User: The target is an LppP/LprE family lipoprotein from an unclassified Curtobacterium, possibly a single domain of it, and the binder is a nanobody.

Target sequence: MPAPSGLPEARWDASHATTTIFDPCAALSSVVVPIEGATASSPYAILLFHDGRYLGTATKEQYGFFPQTSRTSDATIAVTYTYPRAGETDAAASGRSEATFTWDASAGRVVMRGDVPPQG

Starting nanobody: QVQLQESGGGLVQPGGSLRLSCSASGSISSSLYLGWYRQALGKQRELVANIFSNGGTNYIDSVKGRFTISRDNAKNMVYLQMNSLKPEDTAVYFCNAFKLTPSPSQPAAAYWGQGTQVTVSS

The two are predicted to dock like this:
């Protein structure tokens, strides 16, 4: 699992993970993990699981702000990312990016559609 | 590094109970989850139950209501209480720990015990 984006000394905080959509029987489910001492803008990791087996993080980079995740089917997770638009404070962040992650059984891998937050 | 050792397996009649124990050498308190997997002859290893460090538990449907996972962090132990056992539960049961690390030299990894055989037969 990679170090948190932009914070190489930070540590992932497993004790405060969000596990509400994890399902060991699902073709795809996820867990969201914050860093120790997390703030609104600190990076979050989205961990992906197939039949309860860890696949890796959803994205190579981890984005700030808690990502809203939901399972839309047995094999698909929808993610809404939040980011500050130009000139916004973290508290007023209103930018949204929508992505889906789908387990493709024929390819044996996860396929992403949609967008991640812009680099900033 | 985590080393895991299972115990408590054996032969039991249908409807019986077993309690599996897993002792860990090394810290399990920072693990994302601790769990039990099983592998029946000729089948792939499957998750049975896990317990996240936030306390959340998950079970596959075929064991819900019959199996209970628990842990004792002070003793570095993980348990699986198995009640109302069925022949379909016959398998080698593996203790598992999944750890997160932010270090490039210590990536996230699953650690496995050697397994303990559970046989449910009349």
């Amino acid at each position: 699992m990679p170090a948190p984006s932009g914070l190489p000394e930070a540590r992932w905080d497993a004790s405060h993970a969000t596990t509400t959509i994890f399902d060991p029987c699902a073709a795809l489910s996820s867990v969201v993990v914050p860093i120790e001492g997390a703030t609104a803008s600190s990076p979050y990791a989205i961990l992906l699981f197939h039949d309860g087996r860890y696949l890796g993080t959803a994205t190579k980079e981890q984005y700030g702000f808690f990502p809203q995740t939901s399972r839309t089917s047995d094999a698909t997770i929808a993610v809404t990312y939040t980011y500050p638009r130009a000139g916004e404070t973290d508290a007023a962040a209103s930018g949204r990016s929508e992505a889906t992650f789908t387990w493709d059984a024929s390819a044996g891998r996860v396929v992403m559609r949609g967008d991640v937050p812009p680099q900033g | 590094q985590v080393q895991l050792q299972e115990s408590g397996g054996g032969l039991v009649q249908p409807g019986g109970s077993l309690r599996l124990s897993c002792s860990a050498s090394g810290s399990i308190s920072s693990s994302l989850y601790l769990g039990w997997y099983r592998q029946a002859l000729g089948k792939q290893r499957e998750l049975v139950a896990n317990i996240f460090s936030n306390g959340g538990t998950n079970y596959i449907d075929s064991v819900k209501g019959r199996f209970t996972i628990s842990r004792d962090n002070a003793k570095n132990m993980v348990y699986l209480q198995m009640n109302s056992l069925k022949p379909e539960d016959t398998a080698v049961y593996f203790c598992n720990a999944f750890k997160l690390t932010p270090s490039p030299s210590q990536p996230a990894a699953a650690y496995w015990g050697q397994g303990t055989q559970v046989t449910v037969s009349s």

What site does the nanobody cover?

Expert: It covers a hydrophobic patch on the target's strands, including Val31, Val33, Phe49 and Tyr54, and adjoining loops carrying Ala14, Thr19, Phe22 and Pro24. Numbering is sequential along each chain, with no antibody scheme. All structures and outcomes here are computed predictions, not measurements.

User: Does the A110E variant hold the target as well as the starting design?

Expert: Yes, it is predicted to hold even better, and it becomes the baseline. Neither alanine nor glutamate at this CDR3 position makes a stable target contact. Elsewhere, binder Pro107 gains a backbone hydrogen bond with target Met1, while binder Pro102 leaves target Arg11. These contacts do not clearly explain the gain.

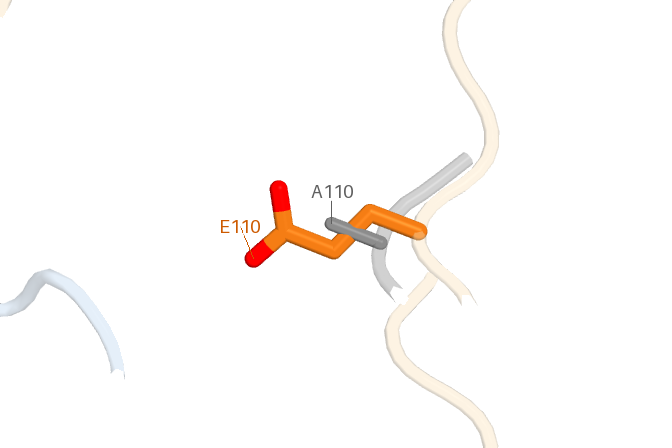
A110E is shown with the old side chain gray and the new one orange; target residues, blue in close-ups, are too distant to appear. Dashes in these pictures mark polar contacts in a single prediction; the text goes by what most predictions agree on, which may be fewer bonds.

User: Give a verdict on Y33M+Q106Y: tighter, looser or the same?

Expert: About the same in the prediction, so the baseline stays. In CDR1, Met33 keeps tyrosine's packing against target Phe49 and adds Phe22, suggesting that another sizeable hydrophobic side chain can serve here. CDR3 position 106 only grazes target Met1 either way.

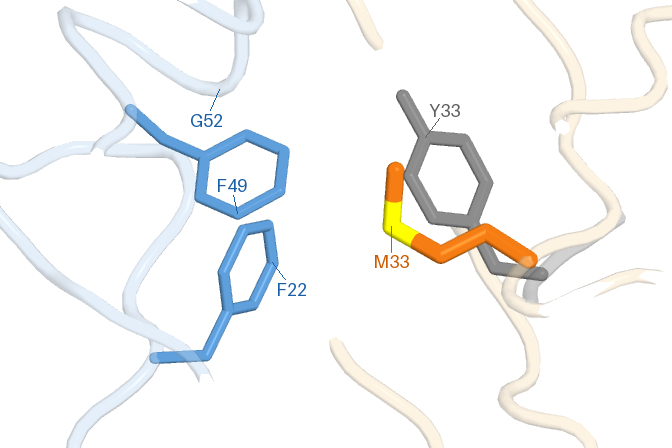
Y33M is shown with target Phe22, Phe49 and Gly52.

User: Is binding worse or better with N58E?

Expert: Far worse, as modelled. Asn58 in CDR2 lies against target Phe22 and Pro24, whereas glutamate hardly reaches Phe22. The bond between binder Pro107 and target Met1 also goes. A charge probably suits this nonpolar surface poorly.

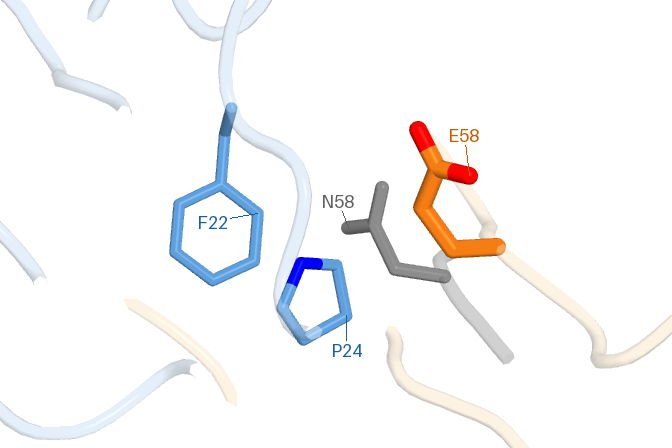
N58E is shown with target Phe22 and Pro24.

User: Say whether N54S raises binding.

Expert: It doesn't; predicted binding is flat, and the mutation is dropped. Asn54 in CDR2 hydrogen-bonds to target Thr19 and the Ala17 backbone. Serine instead rests against target Ser15, while binder Tyr37 picks up target Arg53, perhaps offsetting the lost bonds.

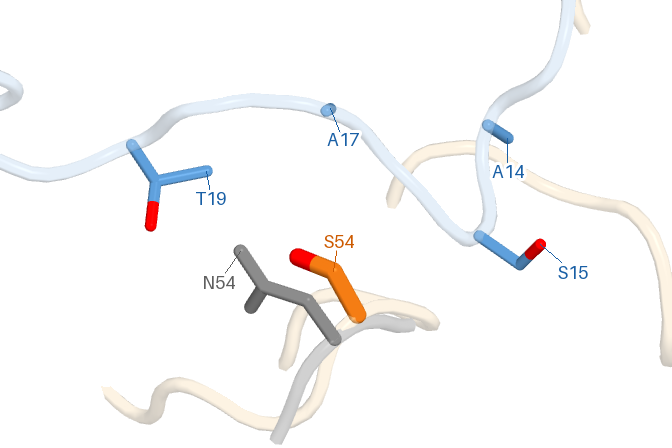
N54S is shown with target Ala14, Ser15, Ala17 and Thr19.

User: Should the F52Q variant bind worse than the baseline?

Expert: Yes, it is expected to bind far worse. Phe52 in CDR2 nestles among target Thr19, Phe22 and Val31. With glutamine, the nanobody cannot be placed reliably, likely because a polar amide cannot replace the ring's broad hydrophobic face.

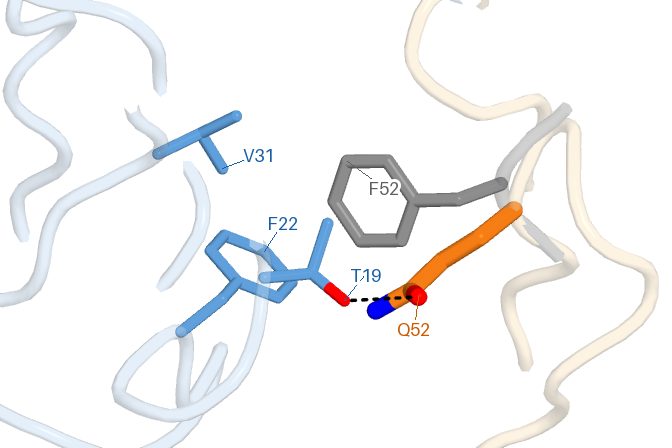
F52Q is shown with target Thr19, Phe22 and Val31.

User: Does Y33Q improve binding?

Expert: No, it makes predicted binding much worse. Binder Tyr33 leans on target Phe49, and glutamine leaves no dependable binding arrangement. Since the similarly sized methionine is tolerated, hydrophobic character seems to matter here.

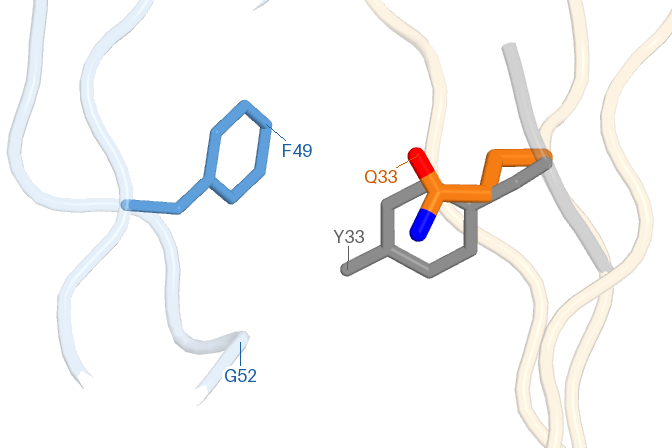
Y33Q is overlaid on the baseline pose, with target Phe49 and Gly52.

User: Does Y33S+S103L still hold on as well as the baseline?

Expert: No, its predicted hold is far weaker. In the baseline, Tyr33 meets target Phe49, while Ser103 in CDR3 only brushes target Met1 and Pro2. The variant's placement is uncertain. Losing the ring is a plausible cause, given Y33Q, but the two effects cannot be separated.

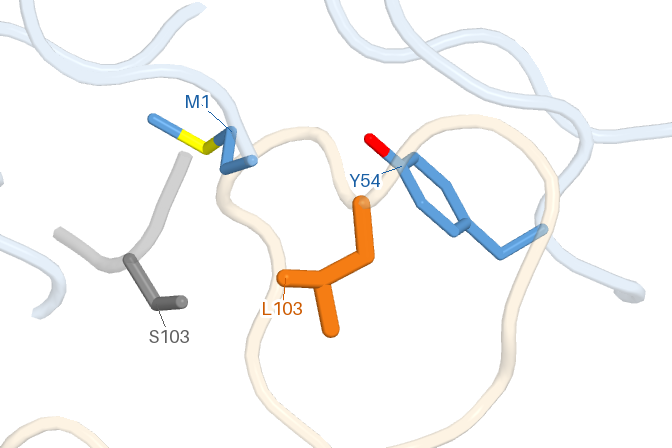
S103L is overlaid on the baseline pose, with target Met1 and Tyr54.

User: What is the verdict on N58R: tighter, looser or the same?

Expert: Much looser, by prediction. Arginine trades asparagine's packing against target Phe22 and Pro24 for a salt bridge with Asp23, and the nanobody shifts. Binder Leu32 moves from target Ala14 to Phe22 and Val31, binder Phe52 moves from target Thr19 to Pro24, and binder Leu47 loses that proline. With both charges failing, a compact neutral residue appears to fit better.

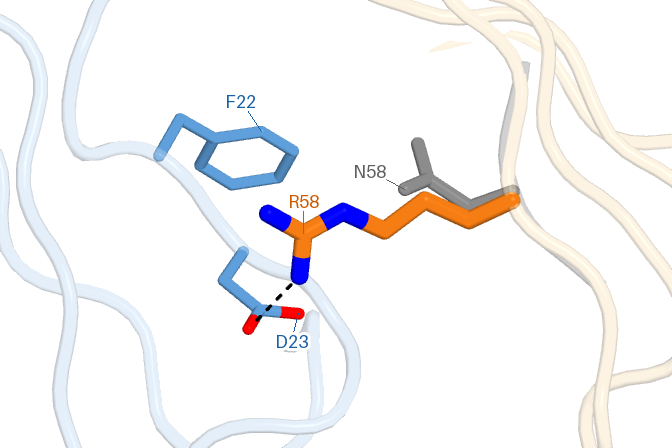
N58R is shown with target Phe22 and Asp23, with the old binder overlaid on the new pose.

User: Is binding better or worse with L32M+L100F?

Expert: Far worse in the prediction. Leu32 in CDR1 contacts target Ala14, and Leu100 in CDR3 contacts target Met1, Ala14 and Val33. The variant has no trustworthy pose. Longer or bulkier side chains may crowd this patch, though either mutation could be responsible.

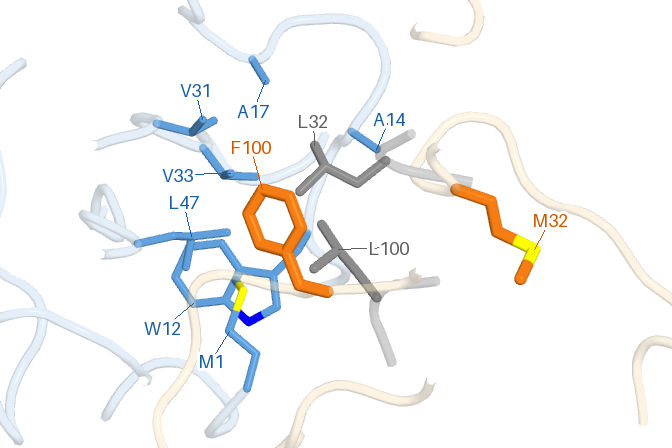
L32M+L100F is overlaid on the baseline pose, with target residues including Trp12, Ala14, Val31 and Val33.

User: Say whether P102G strengthens binding.

Expert: It doesn't; computed binding is about level, so proline stays. This CDR3 residue skims target Met1 and Ala3 as proline, and Trp12 as glycine. Binder Asp61 gains contact with target Cys25, with no evident benefit.

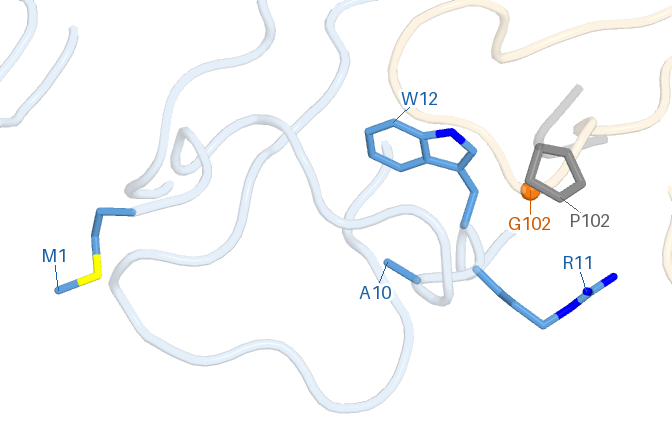
P102G is shown with target Met1, Ala10, Arg11 and Trp12.

User: Should G56N+P104A bind worse than the baseline?

Expert: No, it is predicted to bind better, and both mutations join A110E in the baseline. Gly56 in CDR2 has no lasting target contact, whereas asparagine hydrogen-bonds to target Thr19. CDR3 position 104 makes no steady contact either way. Binder Asp61 gains target Cys25, and binder Pro107 loses its bond to target Met1. The new hydrogen bond may explain the gain, but neither mutation is tested alone.

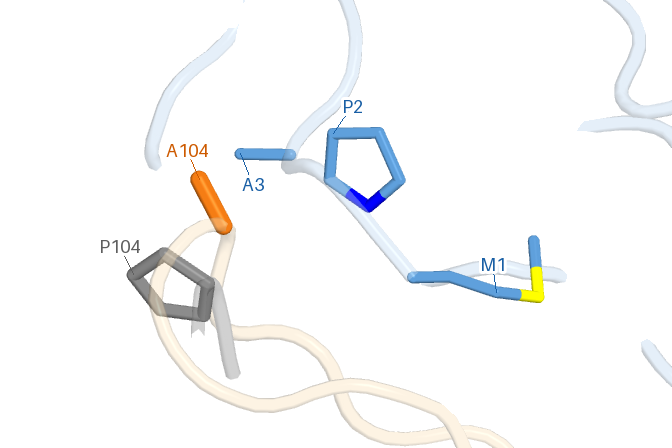
P104A is shown with target Met1, Pro2 and Ala3.

User: Does S30D+L32Y improve binding?

Expert: No, modelled binding is far worse. In CDR1, Ser30 only grazes target Ala14, while Leu32 fits against target Ala14 and Val31. The variant cannot be positioned with confidence. Tyrosine may be too bulky and polar there, although the added charge could also contribute.

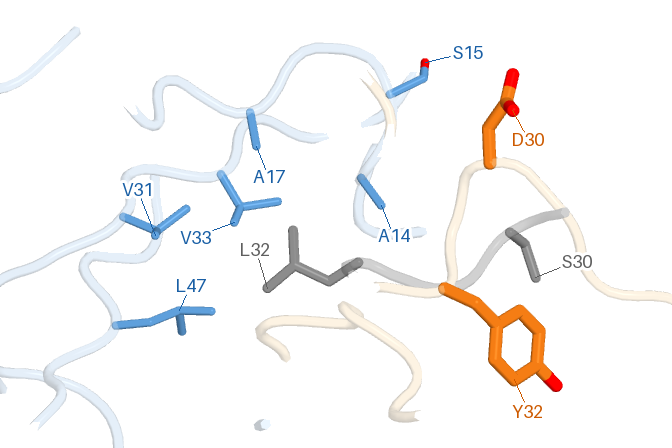
S30D+L32Y is overlaid on the baseline pose, with target residues including Ala14, Ser15, Val31 and Val33.

User: Does the S31Y variant hold the target as well as before?

Expert: Yes, about as well in the prediction, so the baseline stands. Both side chains at this CDR1 position scarcely reach target Ala14, which probably leaves room for the ring. Elsewhere, binder Leu47 and Asn50 gain packing against target Gly52 and Phe22, respectively, while binder Ala108 loses target Tyr54.

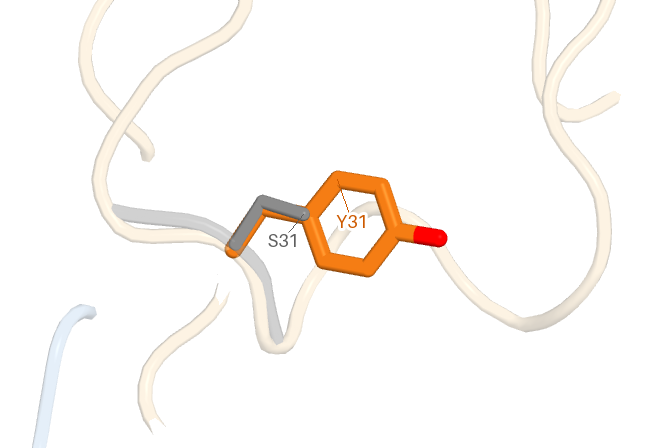
S31Y is shown with no target residue near enough to draw.

User: Tighter, looser or the same with N50R?

Expert: Much looser, as computed. Asn50 in CDR2 lightly touches target Phe22, while arginine presses against it and hydrogen-bonds to the target's Gly52 backbone. CDR3 gains contacts with target Met1 and Arg11, but binder Asp61 and Ala108 lose target Cys25 and Tyr54. Burying a large charged group may cost more than the new contacts return.

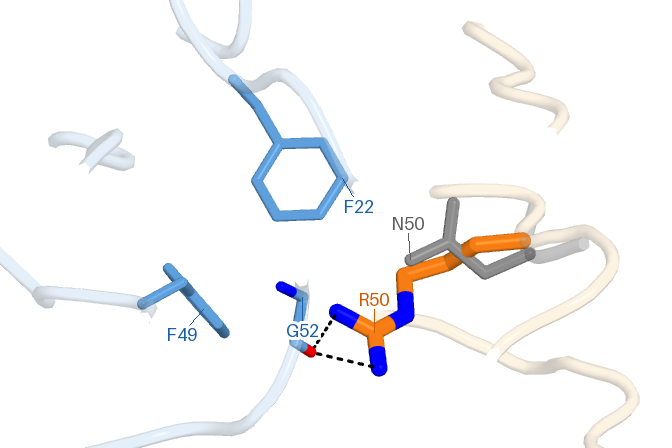
N50R is shown with target Phe22, Phe49 and Gly52.

User: Is binding worse or better with L100R?

Expert: It is predicted to be far worse. Binder Leu100 sits among target Trp12, Ala14 and Val33, and arginine yields no reliable pose. That nonpolar pocket probably offers little to stabilize a charge.

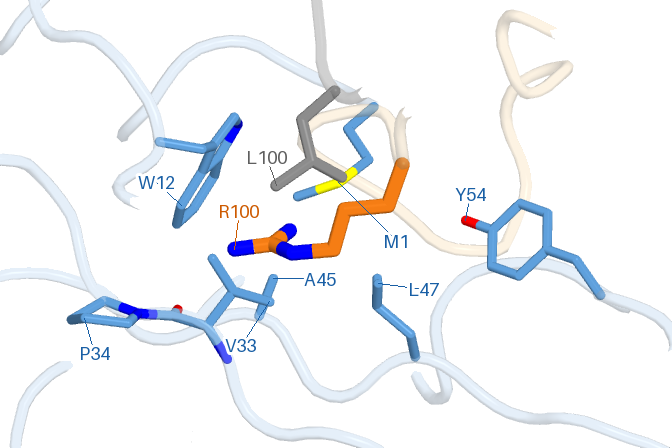
L100R is overlaid on the baseline pose, with target residues including Trp12, Val33, Ala45 and Leu47.

User: Say whether L100Y raises binding.

Expert: It doesn't; it lowers predicted binding sharply. Tyrosine keeps target Trp12 and Val33, loses Ala14, and adds Met1, Ala45 and Leu47. Target Arg53 gains packing from binder Tyr37 and a salt bridge from binder Glu110, while binder Asp61 and Ala108 lose target Cys25 and Tyr54. The contacts alone don't explain so large a drop; the ring's bulk or a buried hydroxyl might.

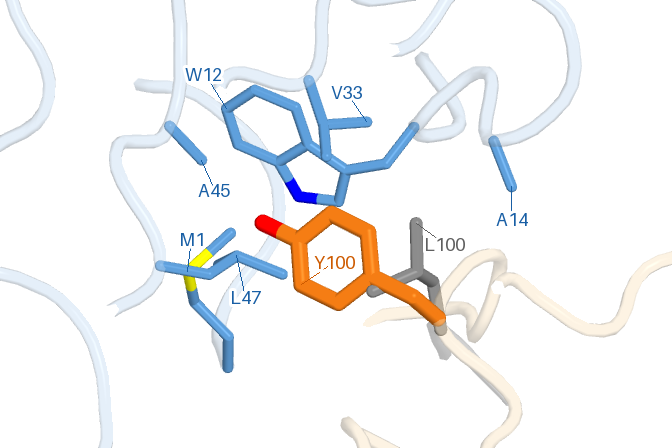
L100Y is shown with target Met1, Trp12, Ala14, Val33, Ala45 and Leu47.

User: Should the F98L+A104K variant bind worse than the baseline?

Expert: No, it is expected to bind better, and both CDR3 mutations are kept. Leu98 retains phenylalanine's contact with target Tyr54 and adds Phe49. Where Ala104 has no steady partner, Lys104 lies against target Glu9 and makes a backbone hydrogen bond with it. Binder Leu32, Tyr37 and Leu47 also gain target Val33, Arg53 and Gly52, respectively. This suggests closer seating overall, with the credit belonging to the pair.

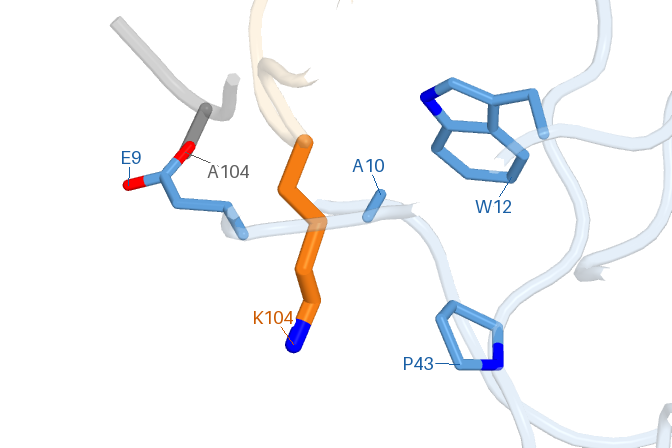
A104K is shown with target Glu9, Ala10, Trp12 and Pro43, with the old binder overlaid on the new pose.

User: Does L32F improve binding?

Expert: No, it makes predicted binding worse. Phenylalanine keeps leucine's contacts with target Ala14, Val31 and Val33 and adds target Leu47, while binder Tyr33 gains target Phe22 and Gly52. However, binder Asn54 loses its hydrogen bonds to target Ala17 and Thr19, and binder Ile60 leaves target Cys25. The larger ring may nudge CDR2 out of place.

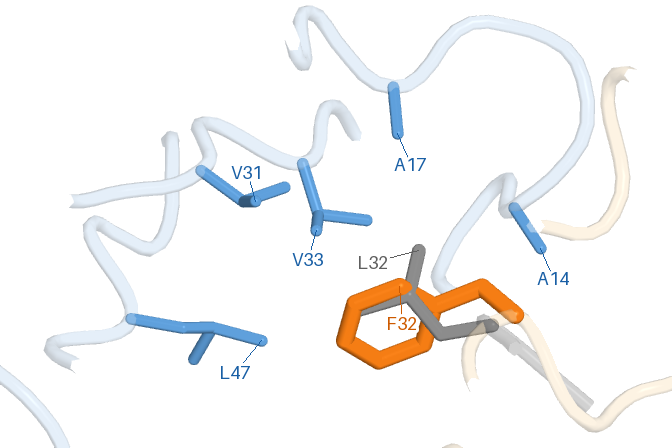
L32F is shown with target Ala14, Ala17, Val31, Val33 and Leu47.

User: Which design is best overall?

Expert: G56N+F98L+P104K+A110E, which has a confidently modelled interface and is predicted to bind far better than the start. Its Glu110, initially without a partner, lies against target Arg53 and Tyr54 and forms a salt bridge with the arginine.

Final nanobody: QVQLQESGGGLVQPGGSLRLSCSASGSISSSLYLGWYRQALGKQRELVANIFSNGNTNYIDSVKGRFTISRDNAKNMVYLQMNSLKPEDTAVYFCNALKLTPSKSQPAAEYWGQGTQVTVSS

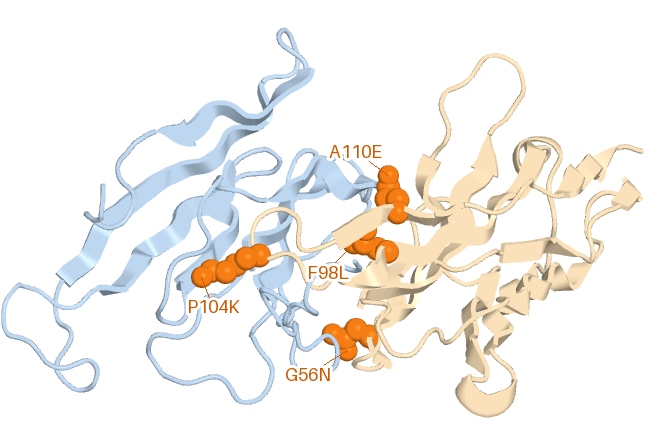
The final complex is shown with the target pale blue, the binder pale orange and side chains that differ from the start as orange spheres.

User: What does this target want from a binder?

Expert: The predictions favor a hydrophobic center with closely matched shapes. That means binder Phe52 against target Phe22 and Val31, tyrosine or perhaps methionine at binder position 33 against target Phe49, and leucines at binder positions 32 and 100 around target Ala14 and Val33. Compact, neutral asparagines suit binder positions 50 and 58 beside target Phe22.

Around that center, they favor binder Glu110 near target Arg53. They also favor binder Asn56 at target Thr19, binder Leu98 at target Phe49 and Tyr54, and binder Lys104 at target Glu9, although support for these comes only from paired mutations. Binder positions 31, 54, 102 and 106 tolerate the changes tried.

The predictions argue against charges at binder position 58, arginine at 50 or 100, glutamine at 33 or 52, and aromatic rings at 32 or 100, even where the larger side chain touches more of the target.